The target is an anti-sigma factor from an unclassified Bosea bacterium, and the stretch used here may be just one domain of it. Proteins of this family typically bind a sigma factor and so keep it from directing transcription. Target sequence: MTGSARDTLLARDLLSAHLRSLQQESPIQVASSDAHTVKPWFAGKVDFSPEVRDLAAQGYPLLGGRLDTIAGRRVGVLVYKRRLHLINVFAWASDAPDTAPALTKRNGYNLLSWTRGGVVYTAVSDLDGDELKQLSQML

No laboratory measurement of binding enters this text: the structures and the outcomes alike are computed.

The binder is a nanobody, a single antibody domain that reaches its target mostly through three loops, CDR1, CDR2 and CDR3. Its residues are numbered straight along the chain, not by an antibody scheme. Starting sequence: QVQLVESGGGLVQSGDSLRLSCTASGRITRFNIMGWYRQAPGKRRELVADIFTRNVADYADSVKGRFTISRDNTKDTVYLQMNSLKPEDTAVYYCNAHLFSRNASYWGKGTQVTVSS

This is the structural model for those sequences.
């Protein structure tokens, strides 16, 4: 499978997971705005430690975390909101080098991906792309 | 259609407390976010506090430590406890309920809170 075909399938899976979360009563499994509660919750559940911050003072309150499956792989999800927009930040371990955030648009949703410290993050939301980039800069 | 009815507003003095209530015509557990917004004359409507599913709450900086949002699912009601009220808190307070799946907000008609010096 080529890199472009893999990226297309990955984006489809990420958007699908985001859309499913919008249909659930609660898209979170650990319900907390406290990063010191959410970050350790991932221990033993995923093979990395995601960066977790409560950004309520910056207008991006942390709602909690969950586990999900993307392309057959268990991933961590950090759940934020901005005003009335839900933001899922999918995270998984990777050997890839650090990258700047890259924005892709699909079906009215923004997918913003970056790699930092051995973790790939992808934020998915219908929030404005510039505001989504602001979130990535503060994590 | 969901109806939201606010109550508990009034005229009070600086330093007083008030408790606002918002009762829904249906079950509040169907909504992802419920919250309180306020609008003072000549100003934009602003978030005061909201409560996400499983009771994760967020507050505007100007009210943090003084106001508390809570909900009672058995009464389908959301509350805003407002302590240490200031003249700057004078506004019409609106109840809001939001569904992510429909990207839809529902609003009450508002209740006036007036805080005199």

The site on the target is largely greasy, with Leu22, Ile28, Leu63, Leu84 and Leu86 exposed alongside Pro27 and Pro61. Amid them sits one positive charge, Lys81, and near the edge lies a more polar stretch around Glu25 and Ser26. In the starting model, the binder's Asp50 forms a salt bridge with Lys81, and Ile33 lies against the same lysine. Phe52 covers Pro27, Ile28 and Leu63, while Val56 touches Ala31 and Leu63. Thr53 hydrogen-bonds to Ser26, Arg54 rests on Ala31, and Asp58 sits against Pro61. From CDR3, His98 meets Leu84, Phe100 meets Leu22 and Leu86, and Ser101 meets Gln23.

How does the H98I candidate, which puts isoleucine in place of a CDR3 histidine, bind the target compared with the working design? It is predicted to bind far more weakly, so the working design stays as it is. His98 lies against the target's Leu84. With isoleucine, the model no longer settles on a pose that can be trusted, so the new contacts cannot be read. Isoleucine is greasy enough for a leucine neighbor, but it lacks histidine's flat, polar ring, and that may be what is missed.

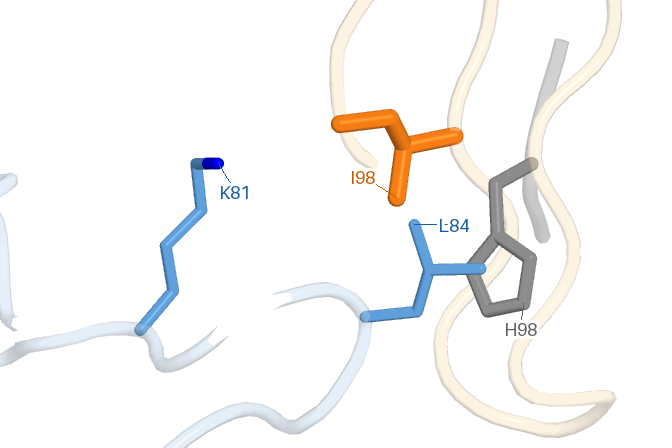
H98I, with the old side chain in gray, the new one in orange and the target's Lys81 and Leu84 in blue. The close-ups each come from a single predicted structure, whose polar contacts are dashed; the text goes by what most predictions agree on, which may be fewer bonds.

How would you classify the effect of T53V, a CDR2 edit from threonine to the similarly sized but greasier valine, on interface affinity: enhancing, neutral or detrimental? Enhancing, by prediction, and the edit is carried forward. Thr53 gives up its hydrogen bond to the target's Ser26, and Val53 simply rests against that serine. Next door, the binder's Arg54 gains contact with Ile28. That extra contact may help, but the contacts explain the gain only in part, since a hydrogen bond is lost along the way.

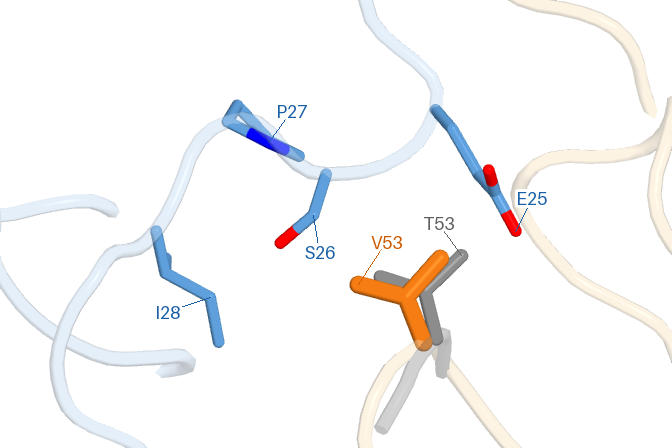
T53V, shown with the target's Glu25, Ser26, Pro27 and Ile28.

Is the effect of F52W, which trades one CDR2 aromatic for a larger one, positive, negative or null for affinity? Strongly negative, the prediction says, and Phe52 stays in the working design. The phenylalanine covers the target's Pro27, Ile28 and Leu63. The tryptophan candidate yields no reliable pose, so there are no new contacts to compare. Tryptophan is also aromatic and greasy, so its extra bulk is the likelier problem.

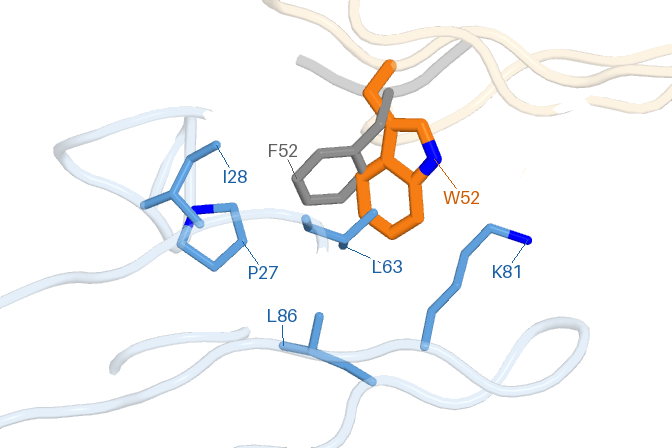
F52W, shown with the target's Pro27, Ile28, Leu63, Lys81 and Leu86.

Do A57P in CDR2 and F100W in CDR3, made together, improve binding to the target? Yes, they are predicted to, and both edits join the working design. Residue 57 has no steady contact with the target either as alanine or as proline. At position 100, phenylalanine touches Leu22 and Leu86; tryptophan keeps both, adds Pro27, and forms a hydrogen bond to the backbone of Leu84. Val53 loses its contact with Ser26. The larger, partly polar tryptophan side chain plausibly contributes, but the edits are never tested apart, so the proline may matter too.

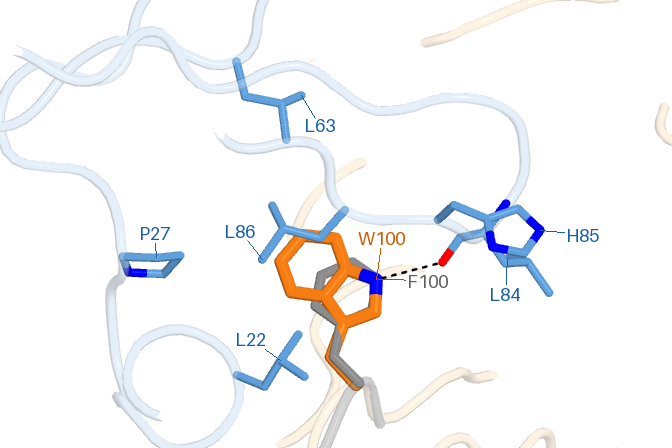
F100W, shown with the target's Leu22, Pro27, Leu63, Leu84, His85 and Leu86.

How does the I33M candidate, with a longer and more flexible greasy side chain in CDR1, bind compared with the working design? Far more weakly, according to the prediction, so isoleucine is kept. Ile33 touches both Lys81 and Leu84 on the target, whereas Met33 holds on to Lys81 alone. Both side chains are greasy, so shape probably matters more than polarity here. Even so, one lost contact seems a small cause for so large a drop.

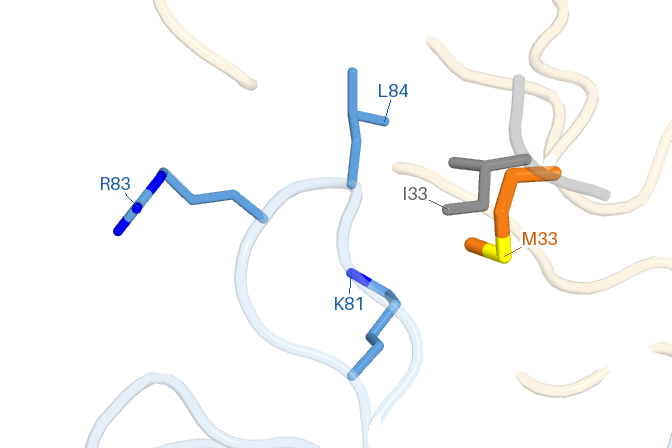
I33M, shown with the target's Lys81, Arg83 and Leu84.

Is D50Q, which replaces a charged CDR2 residue with a neutral polar one, enhancing, neutral or detrimental to interface affinity? Detrimental, and severely so in the prediction; Asp50 remains. The aspartate forms a salt bridge with the target's Lys81. The glutamine candidate gives no dependable pose. Glutamine is polar but carries no negative charge to pair with the lysine, which is the likeliest reason for the loss.

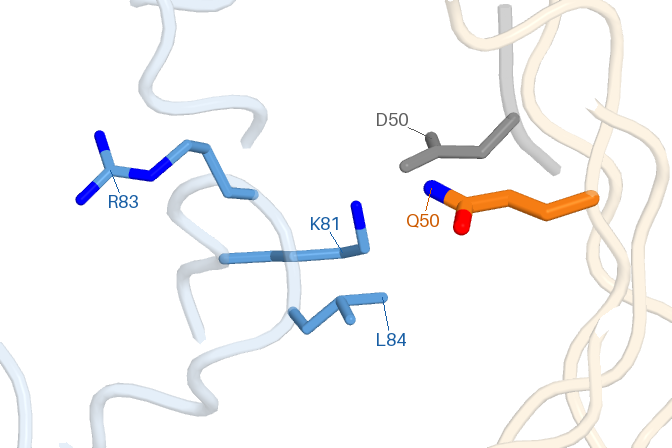
D50Q, shown with the target's Lys81, Arg83 and Leu84.

Is the effect of F52R, which places a long, positively charged side chain in the middle of CDR2, positive, negative or null for affinity? Negative again, and by a wide predicted margin, so the edit is dropped. In the working design at this point, Phe52 lies on the target's Ile28 and Leu63. With arginine, the model finds no pose worth reading. A positive charge is a poor partner for two greasy side chains, and Lys81, also positive, is part of the same site.

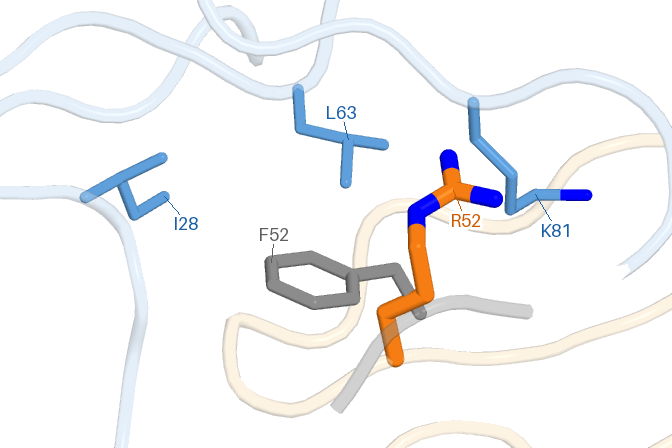
F52R, shown with the target's Ile28, Leu63 and Lys81.

Does D58Y, which exchanges a negative charge near the end of CDR2 for a large aromatic ring, improve binding to the target? Yes, it is predicted to, and Tyr58 is carried forward. Before the edit, Asp58 touches Pro61 and forms a salt bridge with Lys81. Tyr58 gives up that bridge but spreads over Ala56, Gly59 and Pro61, while the binder's Arg54 gains a hydrogen bond to the backbone of Ile28. The broad ring probably suits this small, mostly nonpolar patch, and Asp50 is still there to pair with the lysine.

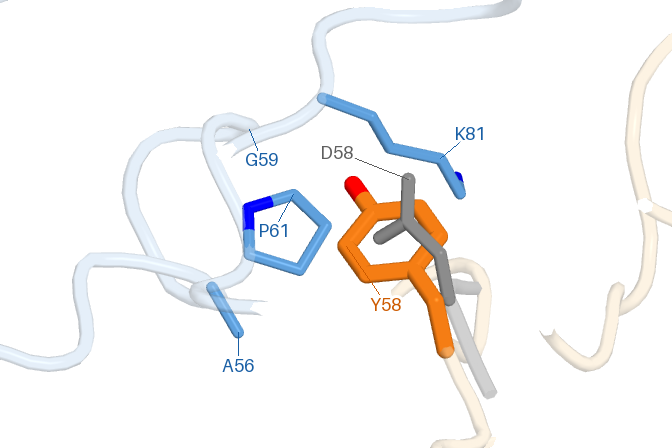
D58Y, shown with the target's Ala56, Gly59, Pro61 and Lys81.

How does the F52L candidate, which keeps a greasy side chain but gives up the aromatic ring, bind compared with the working design? It is expected to bind much more weakly, and phenylalanine stays. Phe52 covers Pro27, Ile28 and Leu63; Leu52 reaches only Leu63. Other binder contacts go as well: Ile33 with Leu84, Val56 with Leu63, and a backbone hydrogen bond between Ser101 and Leu22. Leucine is smaller than phenylalanine, which fits the shrunken contact.

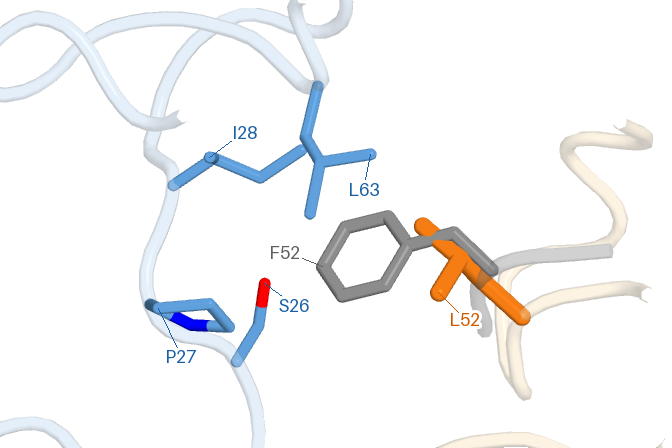
F52L, shown with the target's Ser26, Pro27, Ile28 and Leu63.

How should the pair V56M, in CDR2, and H98L, in CDR3, be classed for interface affinity: enhancing, neutral or detrimental? Detrimental, with a large predicted loss, and neither edit is kept. Yet contacts at the edited positions look healthy. Met56 keeps Leu63 and adds Ser32 and Ser33, and Leu98 still touches Leu84. Binder residue Arg30 even gains contact with Glu25. On the other side of the ledger, Ile33 loses Leu84 and Arg54 loses its hydrogen bond to the backbone of Ile28. These losses fit a weaker interface, but the pair cannot be split to show which edit brings them about.

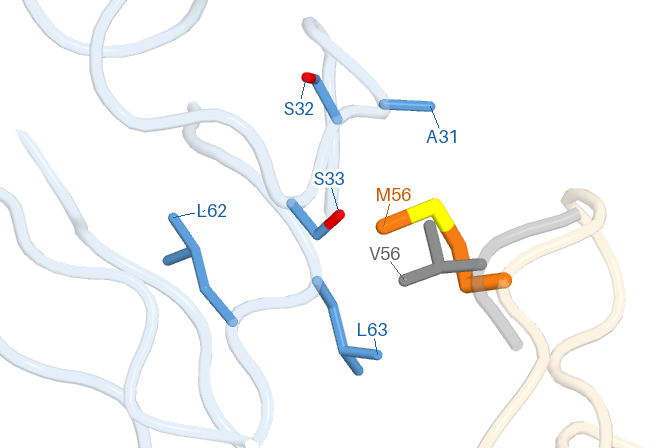
V56M, shown with the target's Ala31, Ser32, Ser33, Leu62 and Leu63.

Is the joint effect of D50G and F52L, two CDR2 edits that each leave a smaller side chain, positive, negative or null for affinity? Strongly negative, as computed, so both original residues stay. Asp50 supplies the salt bridge to Lys81, and Phe52 covers Pro27, Ile28 and Leu63. The double candidate has no trustworthy pose. Since F52L alone is already predicted to be far weaker, it could account for much of this result; what glycine adds cannot be told, although it does remove the charge.

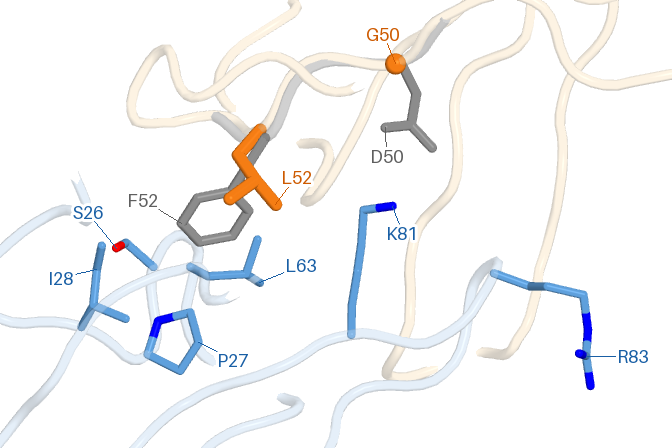
F52L and D50G, laid onto the earlier design's pose, shown with the target's Ser26, Pro27, Ile28, Leu63, Lys81 and Arg83.

Does restoring two starting residues in CDR2, through V53T and Y58D, improve binding to the target? No, the pair is predicted to make binding worse, though not drastically, and the working design keeps valine and tyrosine. Val53 only grazes Glu25 and Ser26, and Thr53 finds no steady contact at all. Asp58 regains the salt bridge with Lys81 and keeps Pro61, but Ala56 and Gly59 are lost. Arg54 also loses its hydrogen bond to the backbone of Ile28, while the backbone of Ser101 gains one to Gln23. Losing the aromatic surface at 58 is a plausible cause, with the share due to residue 53 unresolved.

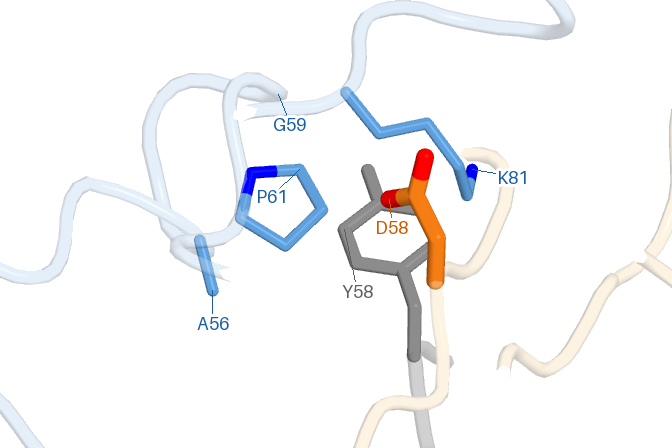
Y58D, shown with the target's Ala56, Gly59, Pro61 and Lys81.

How does the D50A candidate, which cuts the aspartate back to a small, neutral side chain, bind compared with the working design? Far more weakly, the model predicts, so Asp50 stays. The aspartate's salt bridge with Lys81 has no possible replacement in alanine, and no reliable pose emerges. The lost charge is again the simplest explanation, in line with the glutamine result.

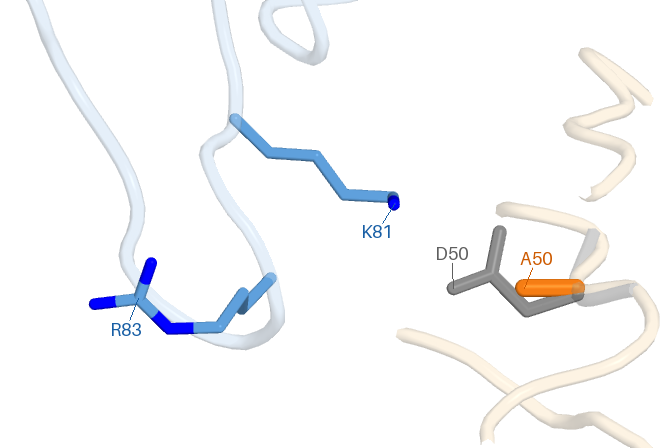
D50A, laid onto the earlier design's pose, shown with the target's Lys81 and Arg83.

Would you class D50R and Y58V together, a reversal of charge and the loss of a ring, as enhancing, neutral or detrimental to interface affinity? Detrimental, with another large predicted drop, and both edits are set aside. Asp50 bridges to Lys81, and Tyr58 covers Ala56, Gly59 and Pro61. The candidate gives no pose firm enough to show what replaces them. Arginine would set positive against positive at Lys81, a likely source of trouble, but the valine's part cannot be separated out.

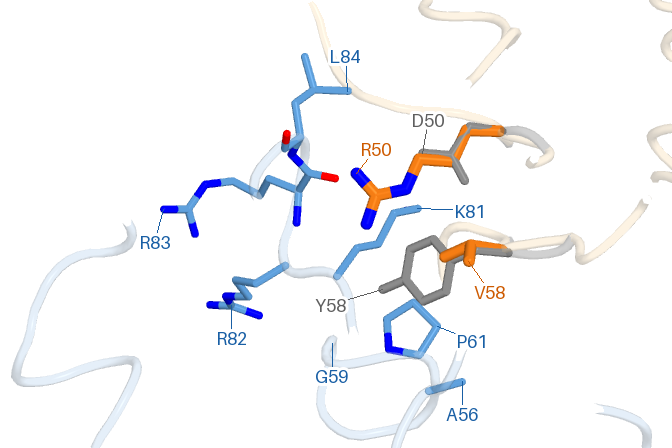
Y58V and D50R, laid onto the earlier design's pose, shown with the target's Ala56, Gly59, Pro61, Lys81, Arg82, Arg83 and Leu84.

Is the effect of Y58F, which removes only the hydroxyl from the CDR2 tyrosine, positive, negative or null for affinity? Null, or close to it, in the prediction, and the working design keeps its tyrosine. Phe58 touches the same three target residues as Tyr58: Ala56, Gly59 and Pro61. The ring seems to do the work here, with the hydroxyl adding little.

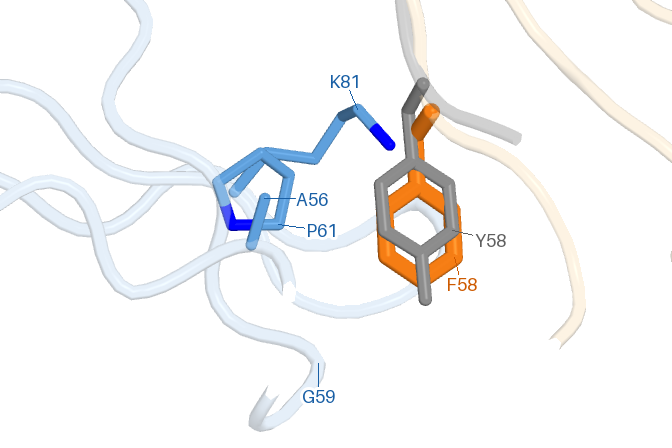
Y58F, shown with the target's Ala56, Gly59, Pro61 and Lys81.

The best design overall is therefore the starting nanobody with T53V, A57P, F100W and D58Y, and it is predicted to bind far better than the start. Its sequence: QVQLVESGGGLVQSGDSLRLSCTASGRITRFNIMGWYRQAPGKRRELVADIFVRNVPYYADSVKGRFTISRDNTKDTVYLQMNSLKPEDTAVYYCNAHLWSRNASYWGKGTQVTVSS

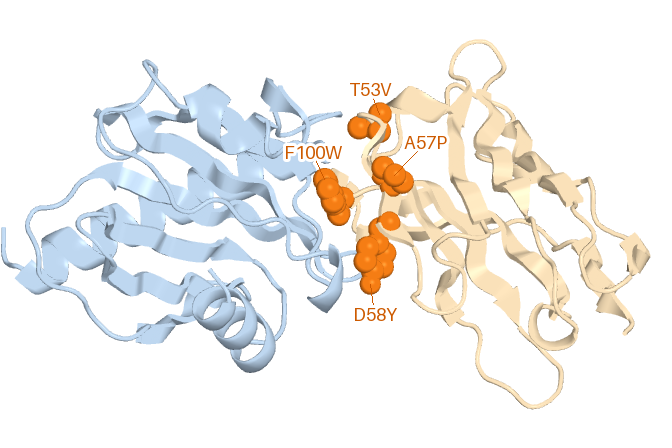
The whole final complex, with the target in pale blue, the binder in pale orange and the side chains that differ from the start as orange spheres.

What, then, does this target want from a binder? The predictions favor a negative charge at position 50 to meet Lys81: every candidate without Asp50 is predicted to be far weaker, though two of them carry a second edit. They favor phenylalanine at 52, over Pro27, Ile28 and Leu63, since tryptophan, arginine and leucine all fare much worse. At 58 they favor an aromatic ring against Ala56, Gly59 and Pro61, with or without a hydroxyl.

Isoleucine at 33, touching Lys81 and Leu84, is preferred to methionine, and histidine at 98 to isoleucine; leucine at 98 also appears in a losing pair. Tryptophan at 100 looks favorable for its reach across Leu22, Pro27 and Leu86 and its hydrogen bond at Leu84, though it arrives together with the proline at 57. Valine at 53 is modestly supported, with little contact to explain why, and Val56 is best left alone until a change there is tested by itself. Above all, the predictions advise against removing the charge facing Lys81 or altering the phenylalanine at the greasy center.